# Tuning a minibinder against a YHS domain protein

The starting design is a 65-residue minibinder with an N-terminal loop and three helices. Its target is a YHS domain-containing protein from Hyphomicrobiales.

Target sequence: MLAALAAAIFFGWSTVAQAGEPRIALKGYDPVAYFTDERPMVGDPQYQYEWDGAVYRFASAQHLTLFKADPDRYLPQYNNWCAASVAKGEKVHGNPEWWLVVDGRLYLFGRPIGPSLMSKDAGMKGRADENWPKVSGLPAPPLPDHMRGASQSQ

Starting binder: SIKAPKNYTEAQLAEIREYAAEVYEAYLKGELGEDQMILSDPIEDIKAATDDKDKAVDAIAKLLQ

Here is the predicted structure of the unmutated complex.
Amino acid sequence: MLAALAAAIFFGWSTVAQAGEPRIALKGYDPVAYFTDERPMVGDPQYQYEWDGAVYRFASAQHLTLFKADPDRYLPQYNNWCAASVAKGEKVHGNPEWWLVVDGRLYLFGRPIGPSLMSKDAGMKGRADENWPKVSGLPAPPLPDHMRGASQSQ
Amino acid sequence: SIKAPKNYTEAQLAEIREYAAEVYEAYLKGELGEDQMILSDPIEDIKAATDDKDKAVDAIAKLLQ
Repeated sequence: MLAALAAAIFFGWSTVAQAGEPRIALKGYDPVAYFTDERPMVGDPQYQYEWDGAVYRFASAQHLTLFKADPDRYLPQYNNWCAASVAKGEKVHGNPEWWLVVDGRLYLFGRPIGPSLMSKDAGMKGRADENWPKVSGLPAPPLPDHMRGASQSQ
Repeated sequence: SIKAPKNYTEAQLAEIREYAAEVYEAYLKGELGEDQMILSDPIEDIKAATDDKDKAVDAIAKLLQ
């Protein structure tokens, strides 16, 4: 009886993601850097901001200030899912290294080819936008091996 | 207006070339996926310019960079 309640409390603490270890958005990549520096940049832990249930990191205090003023301007479309996969009605993890900014909006992709495919296919955005309401409700796939660190070092 | 990656690593270039090889083989077999049809005309031009598979794949990979 008390052990079951203690287990529920412990389980609830785990569900809250343990207050001392917040989830880091975008694997710690700076969402502003794509717009200002036109390249992926890993954020610095000293420039952090918790927003919408996640902690974002920034390469500079200036980027943190820009993000705070308008987070939706800098966040990847489709909740960070691969834009090319969304255009196909599928949910695949986006990689912060594979990016494209089109008409002031940031997109991520699961593979290096994604940015090129989107830049060459004017219809991809429209298909992704049309599919997004349904895709957003799909279960998240497991992380691919190459995105768990060990695969990238191989 | 577009902002895009410019400085690929060697590993990333190898992944792009691997995709280029897959697409070229699919093109030759008439098996391009619907999401790949945008590449059909550029690949047709590349194939017309060379009958060397490695040169064709290199050209497709360059196009995709």

The binder's loop runs along a target strand, hydrogen bonding through its backbone to the target's Val101 and Asp103. Helix 1 lies across target Trp98, Pro112, Ile113 and Leu117, helix 2 reaches target Lys88, and the end of helix 3 meets target Ile113, Ser116 and Lys120.

All structures and binding outcomes here are computed, not measured. Each variant makes one swap in the parent, the best design so far.

## 1. p.Ile2Met

Ile2, in the binder's loop, rests against target Leu100. Swapping in methionine yields a binder predicted to grip just as firmly as the parent. Met2 also reaches target Val102 and Ser119, but the extra reach brings no clear benefit, so Ile2 stays.

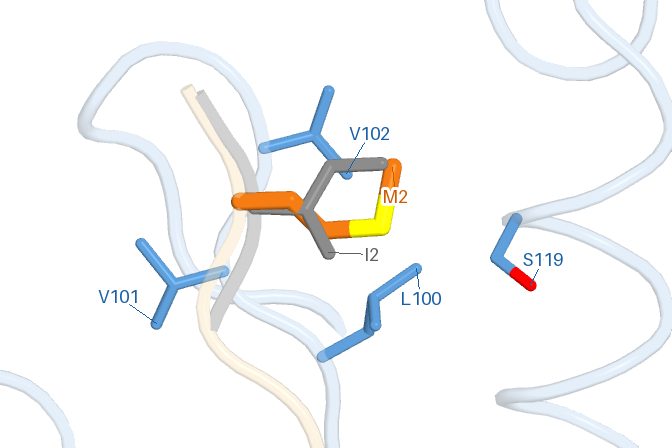
The p.Ile2Met swap, with the old side chain in gray, the new one in orange, and target Leu100, Val101, Val102 and Ser119 in blue. In every panel, a dashed line is a polar contact in that particular model; the description keeps to bonds found in a majority of the models.

## 2. p.Leu64Glu

Leu64, on binder helix 3, touches target Ile113 and makes a backbone hydrogen bond to target Ser116. Once it becomes glutamate, the binder is expected to grip far more loosely than the parent. No reliable bound arrangement emerges, though a charge plausibly sits badly beside such a greasy surface. Leu64 stays.

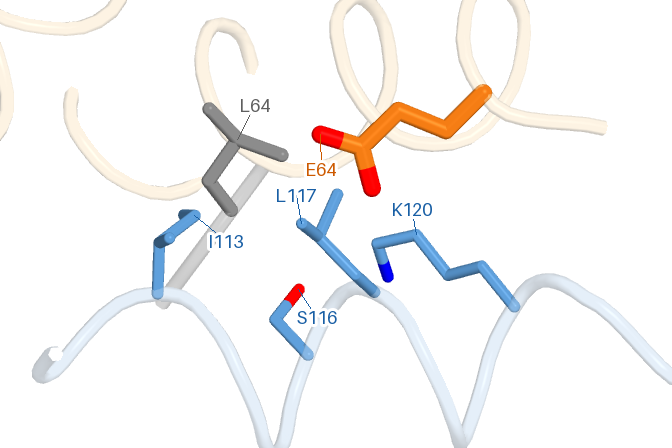
The p.Leu64Glu variant laid onto the parent's pose, near target Ile113, Ser116, Leu117 and Lys120.

## 3. p.Ile38Phe

Ile38, on binder helix 2, only grazes target Lys120. According to the prediction, the phenylalanine variant binds far better than the parent.

Phe38 settles against target Leu117, Lys120 and Asp121, probably filling space that isoleucine leaves open. Elsewhere, binder Gln12 meets target Pro112, and binder Asp35 loses its salt bridge to target Lys88. This variant becomes the parent.

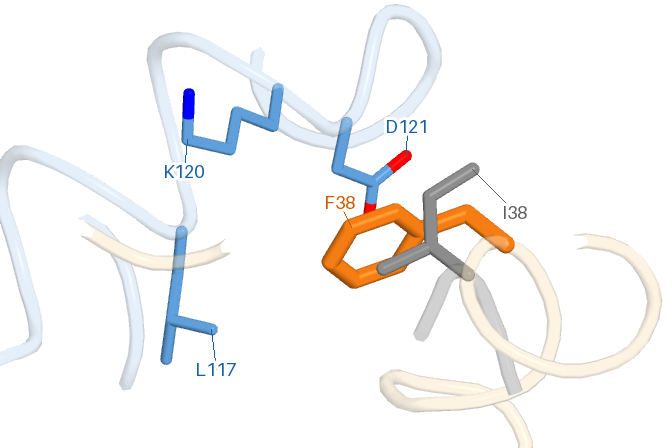
The p.Ile38Phe swap beside target Leu117, Lys120 and Asp121.

## 4. p.Ala4Thr

Ala4, in the binder's loop, lightly brushes target Trp99 and Leu100. Threonine here yields a binder modelled to hold less firmly than the parent. Thr4 presses on target Leu100, while binder Lys3 leaves target Phe35. A branched side chain may disturb how the loop lies along the strand. Ala4 is kept.

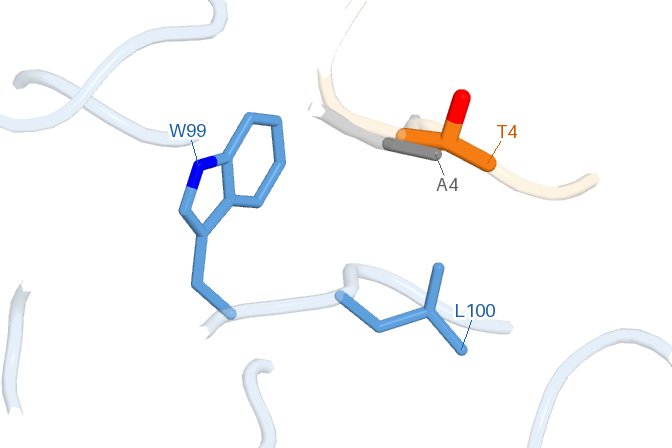
The p.Ala4Thr swap with target Trp99 and Leu100.

## 5. p.Ala4His

The same alanine, at the edge of target Trp99 and Leu100, now becomes histidine. With this swap made, the predicted grip is looser than the parent's. His4 also leans on target Leu100, and binder Lys3 again leaves target Phe35. Added contacts from helix 1 do not compensate. Both results suggest little room here, and alanine remains.

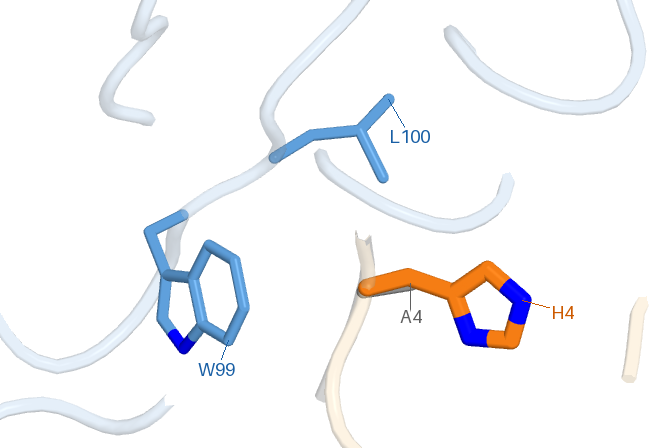
The p.Ala4His swap with target Trp99 and Leu100.

## 6. p.Pro5Leu

Pro5, in the binder's loop, sits against target Trp99 and Pro115. The prediction has the leucine variant binding worse than the parent. Leu5 loses target Pro115 and scarcely reaches Trp99, and binder Lys3 comes away from target Phe35 and Trp99. Leucine seems to give up proline's fit without supplying a replacement, so it is dropped.

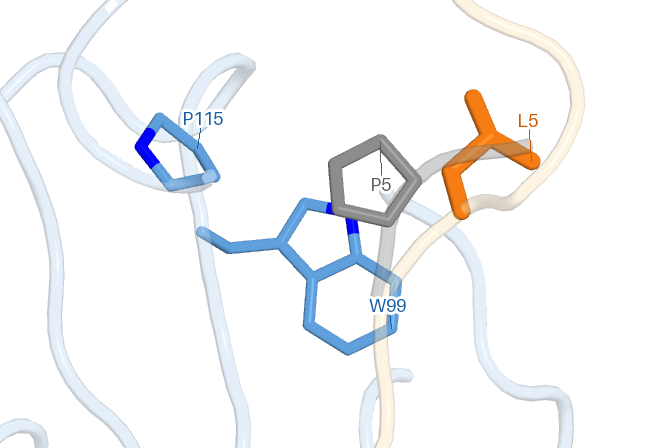
The p.Pro5Leu swap near target Trp99 and Pro115.

## 7. p.Lys3Ile

The binder's Lys3 touches target Phe35, Glu38, Trp99 and Val101, with a salt bridge to Glu38 and a backbone hydrogen bond to Val101. Isoleucine yields a binder computed to grip as firmly as the parent. Ile3 loses the salt bridge and the Phe35 contact but keeps the rest, suggesting neither is essential. The parent is unchanged.

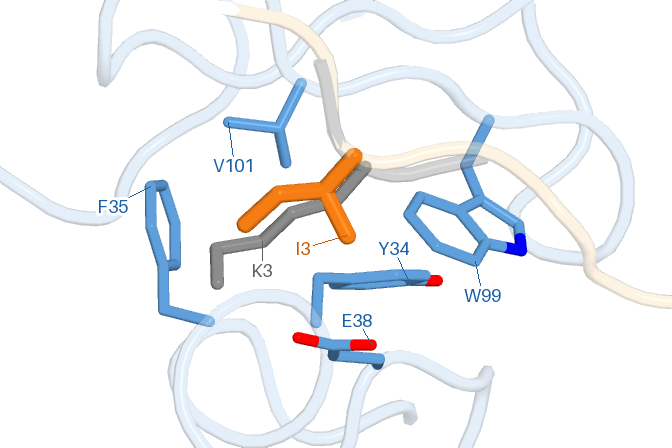
The p.Lys3Ile swap among target Tyr34, Phe35, Glu38, Trp99 and Val101.

## 8. p.Phe38Trp

The binder's Phe38 lies against target Leu117, Lys120 and Asp121. Once it becomes tryptophan, the binder is expected to hold more loosely than the parent. Trp38 keeps Lys120 and Asp121 but loses Leu117, perhaps because the larger ring cannot seat as deeply. Phe38 stays.

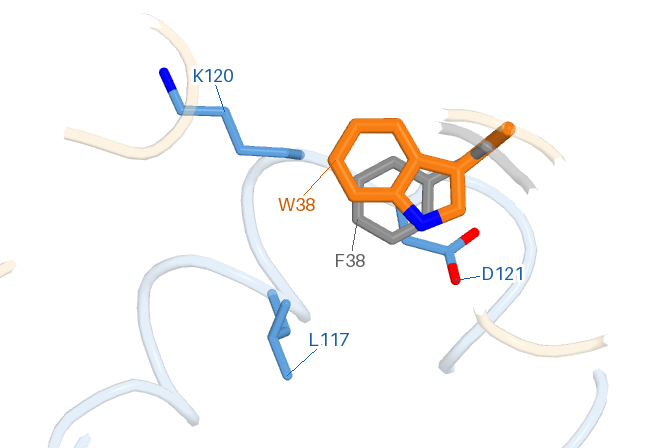
The p.Phe38Trp swap beside target Leu117, Lys120 and Asp121.

## 9. p.Lys3Val

Valine now replaces Lys3, the loop residue paired with target Glu38 and Val101. According to the prediction, this variant binds no differently from the parent. Like isoleucine, Val3 touches target Glu38, Trp99 and Val101 and keeps the backbone hydrogen bond, which probably matters more than the charge. Lys3 is retained.

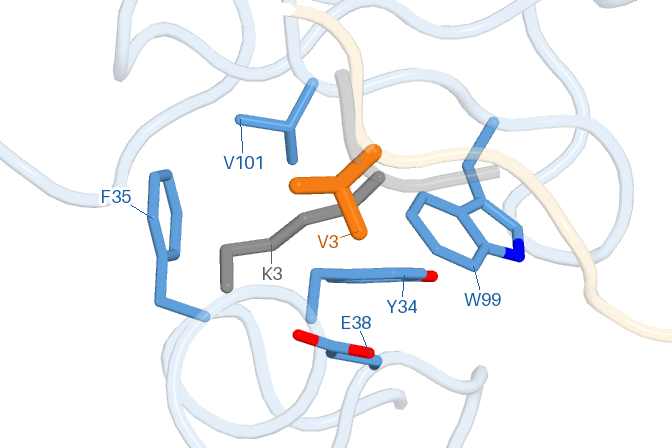
The p.Lys3Val swap among target Tyr34, Phe35, Glu38, Trp99 and Val101.

## 10. p.Phe38Arg

Arginine replaces the binder ring that covers target Leu117, Lys120 and Asp121. This yields a predicted grip less firm than the parent's. Arg38 ends up near the positive charge of target Lys120, and the binder shifts, with helix 1 moving toward target Glu97. Repulsion and lost ring packing are likely causes, and the swap is discarded.

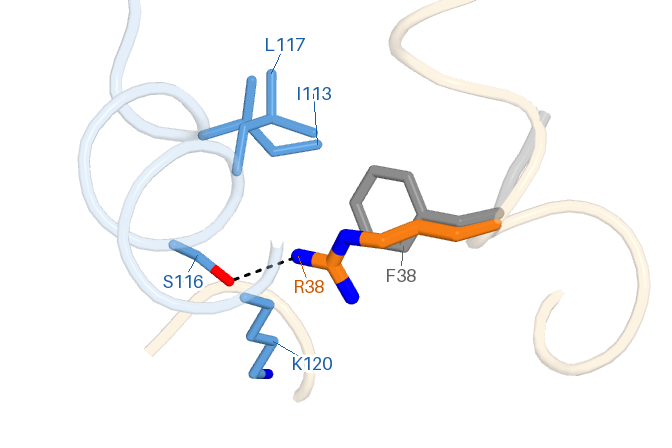
The p.Phe38Arg swap, with the parent laid onto the new pose, near target Ile113, Ser116, Leu117 and Lys120.

## 11. p.Tyr19Ile

Tyr19, on binder helix 1, covers target Ile113 and Leu117. With isoleucine in place, the binder is predicted to grip more loosely than the parent. Ile19 touches target Arg111 and Ile113 but not Leu117, suggesting that a broad ring covers this surface better. Tyr19 stays.

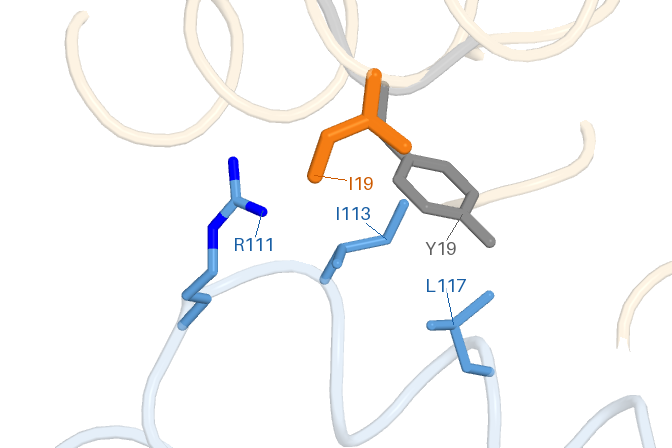
The p.Tyr19Ile swap with target Arg111, Ile113 and Leu117.

## 12. p.Phe38Asp

Aspartate takes the place of Phe38, the binder's contact with target Leu117, Lys120 and Asp121. The prediction puts this variant far below the parent.

Asp38 makes no lasting target contact. It is probably too short and polar, and target Asp121 may repel it. A new salt bridge from binder Glu22 to target Arg111 does not make up the loss, so Phe38 remains.

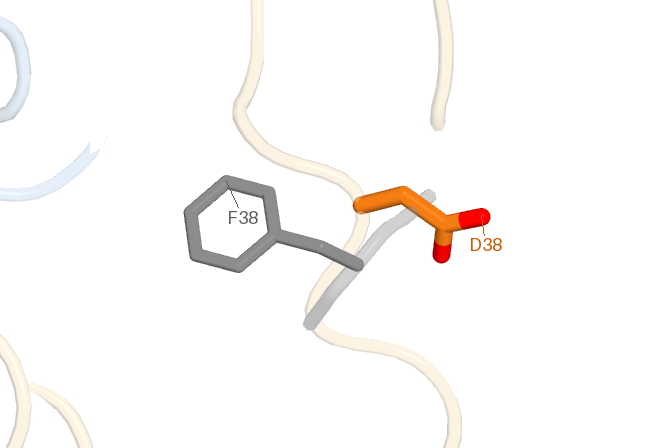
The p.Phe38Asp swap, with the parent laid onto the new pose and no target residue close enough to draw.

## 13. p.Leu64Tyr

The binder's Leu64, next to target Ile113 and Ser116, becomes tyrosine. The resulting binder is modelled to grip far less firmly than the parent.

Tyr64 keeps the backbone hydrogen bond and touches target Ile113, Ser116 and Leu117, while binder Asp35 leaves target Lys88. These contacts do not explain so large a drop, though the ring may crowd the binder's helices. Leu64 is kept.

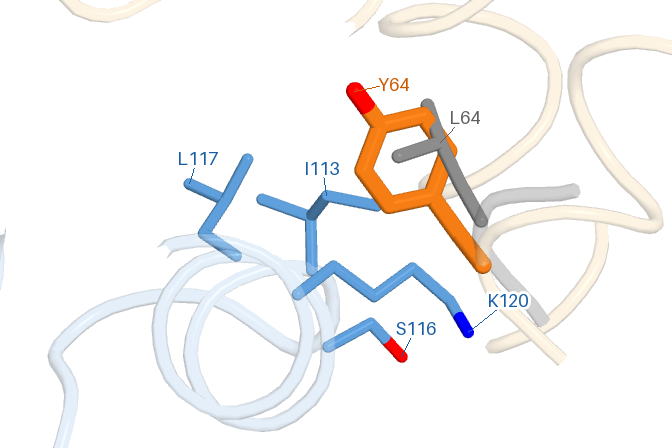
The p.Leu64Tyr swap near target Ile113, Ser116, Leu117 and Lys120.

## 14. p.Pro5Gln

Glutamine replaces Pro5, the loop's contact with target Trp99 and Pro115. Once this swap is made, the binder is expected to grip more tightly than the parent.

Gln5 lies against target Trp99 and hydrogen bonds to it, which leucine's side chain could not do. The pose also shifts: binder Tyr8 meets target Trp98 and binder Gln12 hydrogen bonds to target Glu97, while helix 1 gives up some contact with target Pro112 and Ile113. The new polar contacts may explain the gain. This variant, carrying Phe38 and Gln5, becomes the parent.

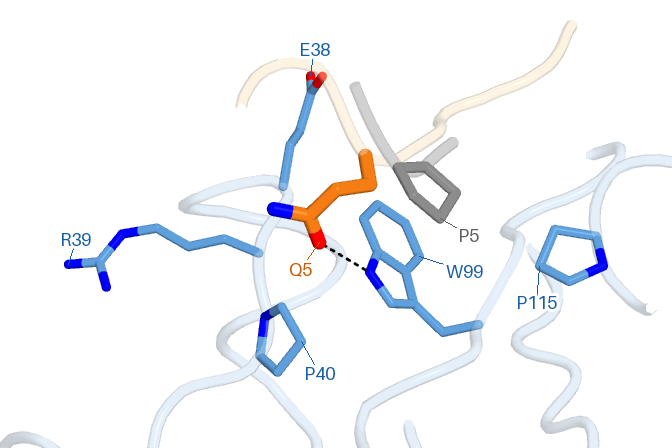
The p.Pro5Gln swap among target Glu38, Arg39, Pro40, Trp99 and Pro115.

## 15. p.Ile16Glu

In the new parent, Ile16 on helix 1 rests on target Trp98 and Pro112. According to the prediction, the glutamate variant binds worse. Glu16 touches target Ile113 and hydrogen bonds to target Ser116, but the binder moves, losing Gln5's packing against target Trp99 and Tyr8's against target Trp98. The original nonpolar spot probably disfavors a charge. Ile16 stays.

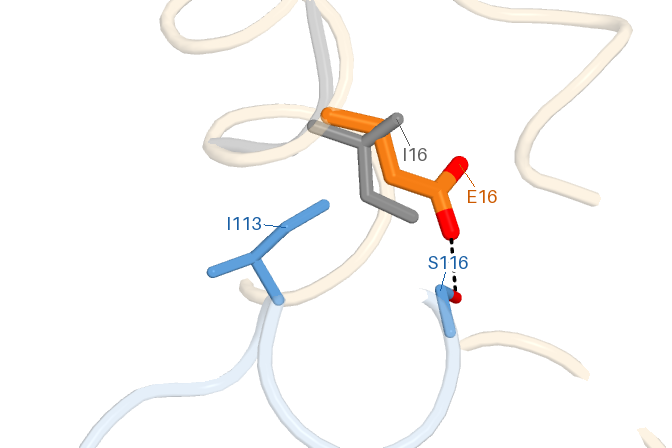
The p.Ile16Glu swap, with the parent laid onto the new pose, beside target Ile113 and Ser116.

## 16. p.Asp54Glu

Asp54, on binder helix 3, has no consistent contact with the target. Glutamate yields a binder predicted to hold just as firmly as the parent. Glu54 also stays clear of the target, which likely explains the tie. Asp54 is retained.

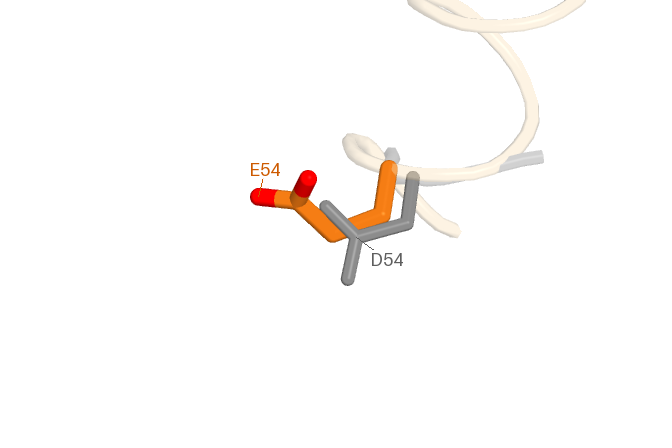
The p.Asp54Glu swap, with no target residue close enough to draw.

## 17. p.Tyr19Trp

The binder's Tyr19 now touches target Arg111, Pro112 and Ile113. Once it becomes tryptophan, the expected grip is about as tight as the parent's. Trp19 keeps Pro112 and Ile113. Given the result with isoleucine, a large aromatic face appears to be what counts. The parent keeps Tyr19.

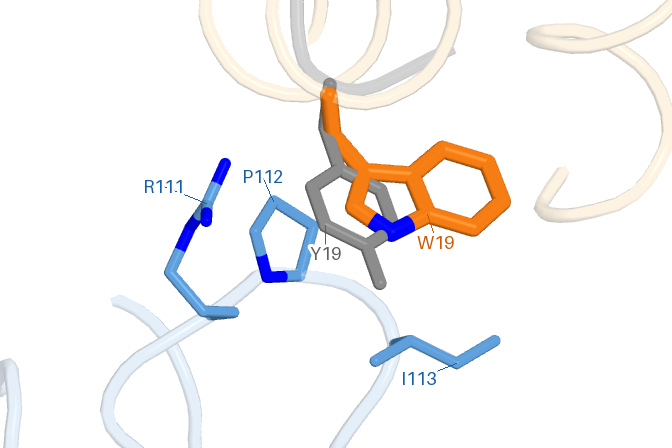
The p.Tyr19Trp swap with target Arg111, Pro112 and Ile113.

## 18. p.Tyr8Met

Tyr8, in the binder's loop, leans on target Trp98. The prediction has the methionine variant binding about as well as the parent. The pose shifts, and Met8 only skims target Ser116. Binder Gln12 loses its hydrogen bonds to target Glu97, while binder Glu15 gains a salt bridge to target Arg111, possibly an even trade. Tyr8 stays.

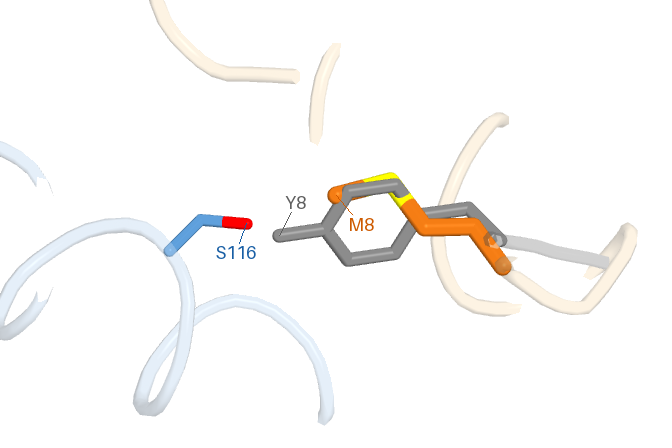
The p.Tyr8Met swap, with the parent laid onto the new pose, near target Ser116.

## 19. p.Glu15Asp

Glu15, on binder helix 1, touches and hydrogen bonds to target Trp98. Shortening it to aspartate yields a binder predicted to grip more firmly than the parent.

In a shifted pose, Asp15 forms a salt bridge with target Arg111, nestles against target Pro112 and Ile113, and hydrogen bonds to the Ile113 backbone. Binder Tyr8 trades target Trp98 for a hydrogen bond to target Ser116, and binder Gln5 leaves target Trp99. The shorter acid may be the right length to engage charge and backbone together. The swap is kept.

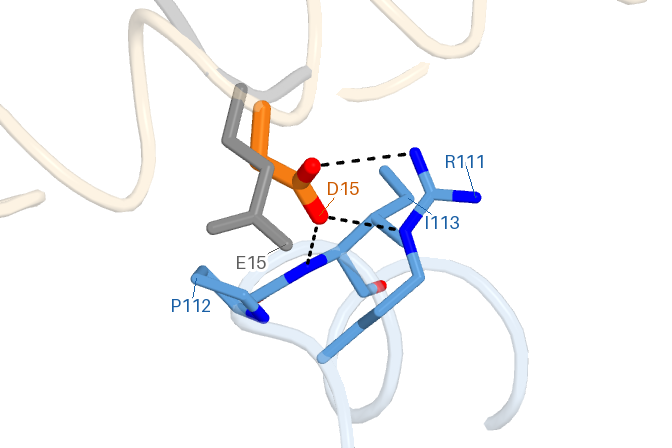
The p.Glu15Asp swap, with the parent laid onto the new pose, beside target Arg111, Pro112 and Ile113.

## What this target wants

The best design combines p.Pro5Gln, p.Glu15Asp and p.Ile38Phe. It is predicted to bind far better than the start, with a confidently modelled interface.

Final binder: SIKAQKNYTEAQLADIREYAAEVYEAYLKGELGEDQMFLSDPIEDIKAATDDKDKAVDAIAKLLQ

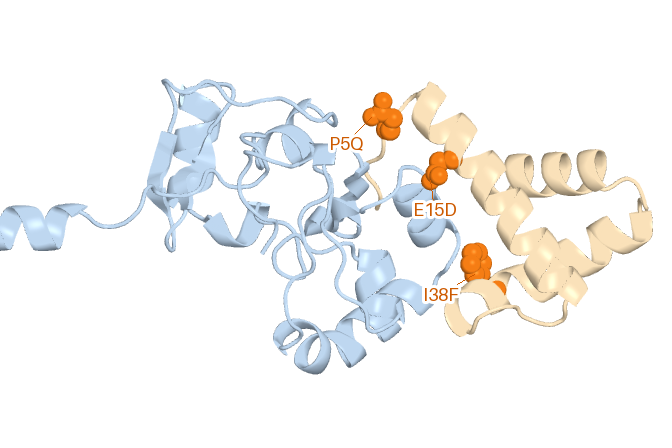
The final complex, with the target in pale blue, the binder in pale orange, and the changed side chains Gln5, Asp15 and Phe38 as orange spheres.

Above all, the predictions favor well-sized nonpolar side chains against the target helix that bears Ile113, Leu117 and Lys120. Binder position 38 does best with phenylalanine, ahead of both isoleucine and tryptophan. Position 64 favors leucine over tyrosine or glutamate, although its only contact in the final model is a backbone hydrogen bond. Position 19 favors an aromatic ring, and position 16 prefers isoleucine to an acid.

Around that patch, the predictions reward well-placed polar groups. Aspartate at binder position 15 engages target Arg111 and the nearby backbone. Glutamine is favored at position 5, but its contact with target Trp99 is absent from the final pose, so its role there is uncertain. The binder's loop keeps its backbone pairing with target Val101 and Asp103, and tolerates methionine at position 2 and isoleucine or valine at position 3.

The predictions argue against charge at binder position 38, acids at 16 and 64, extra bulk at 4, 38 and 64, and leucine at 5. Touching more of the target does not by itself improve predicted binding: the side chain's size and chemistry have to suit the site.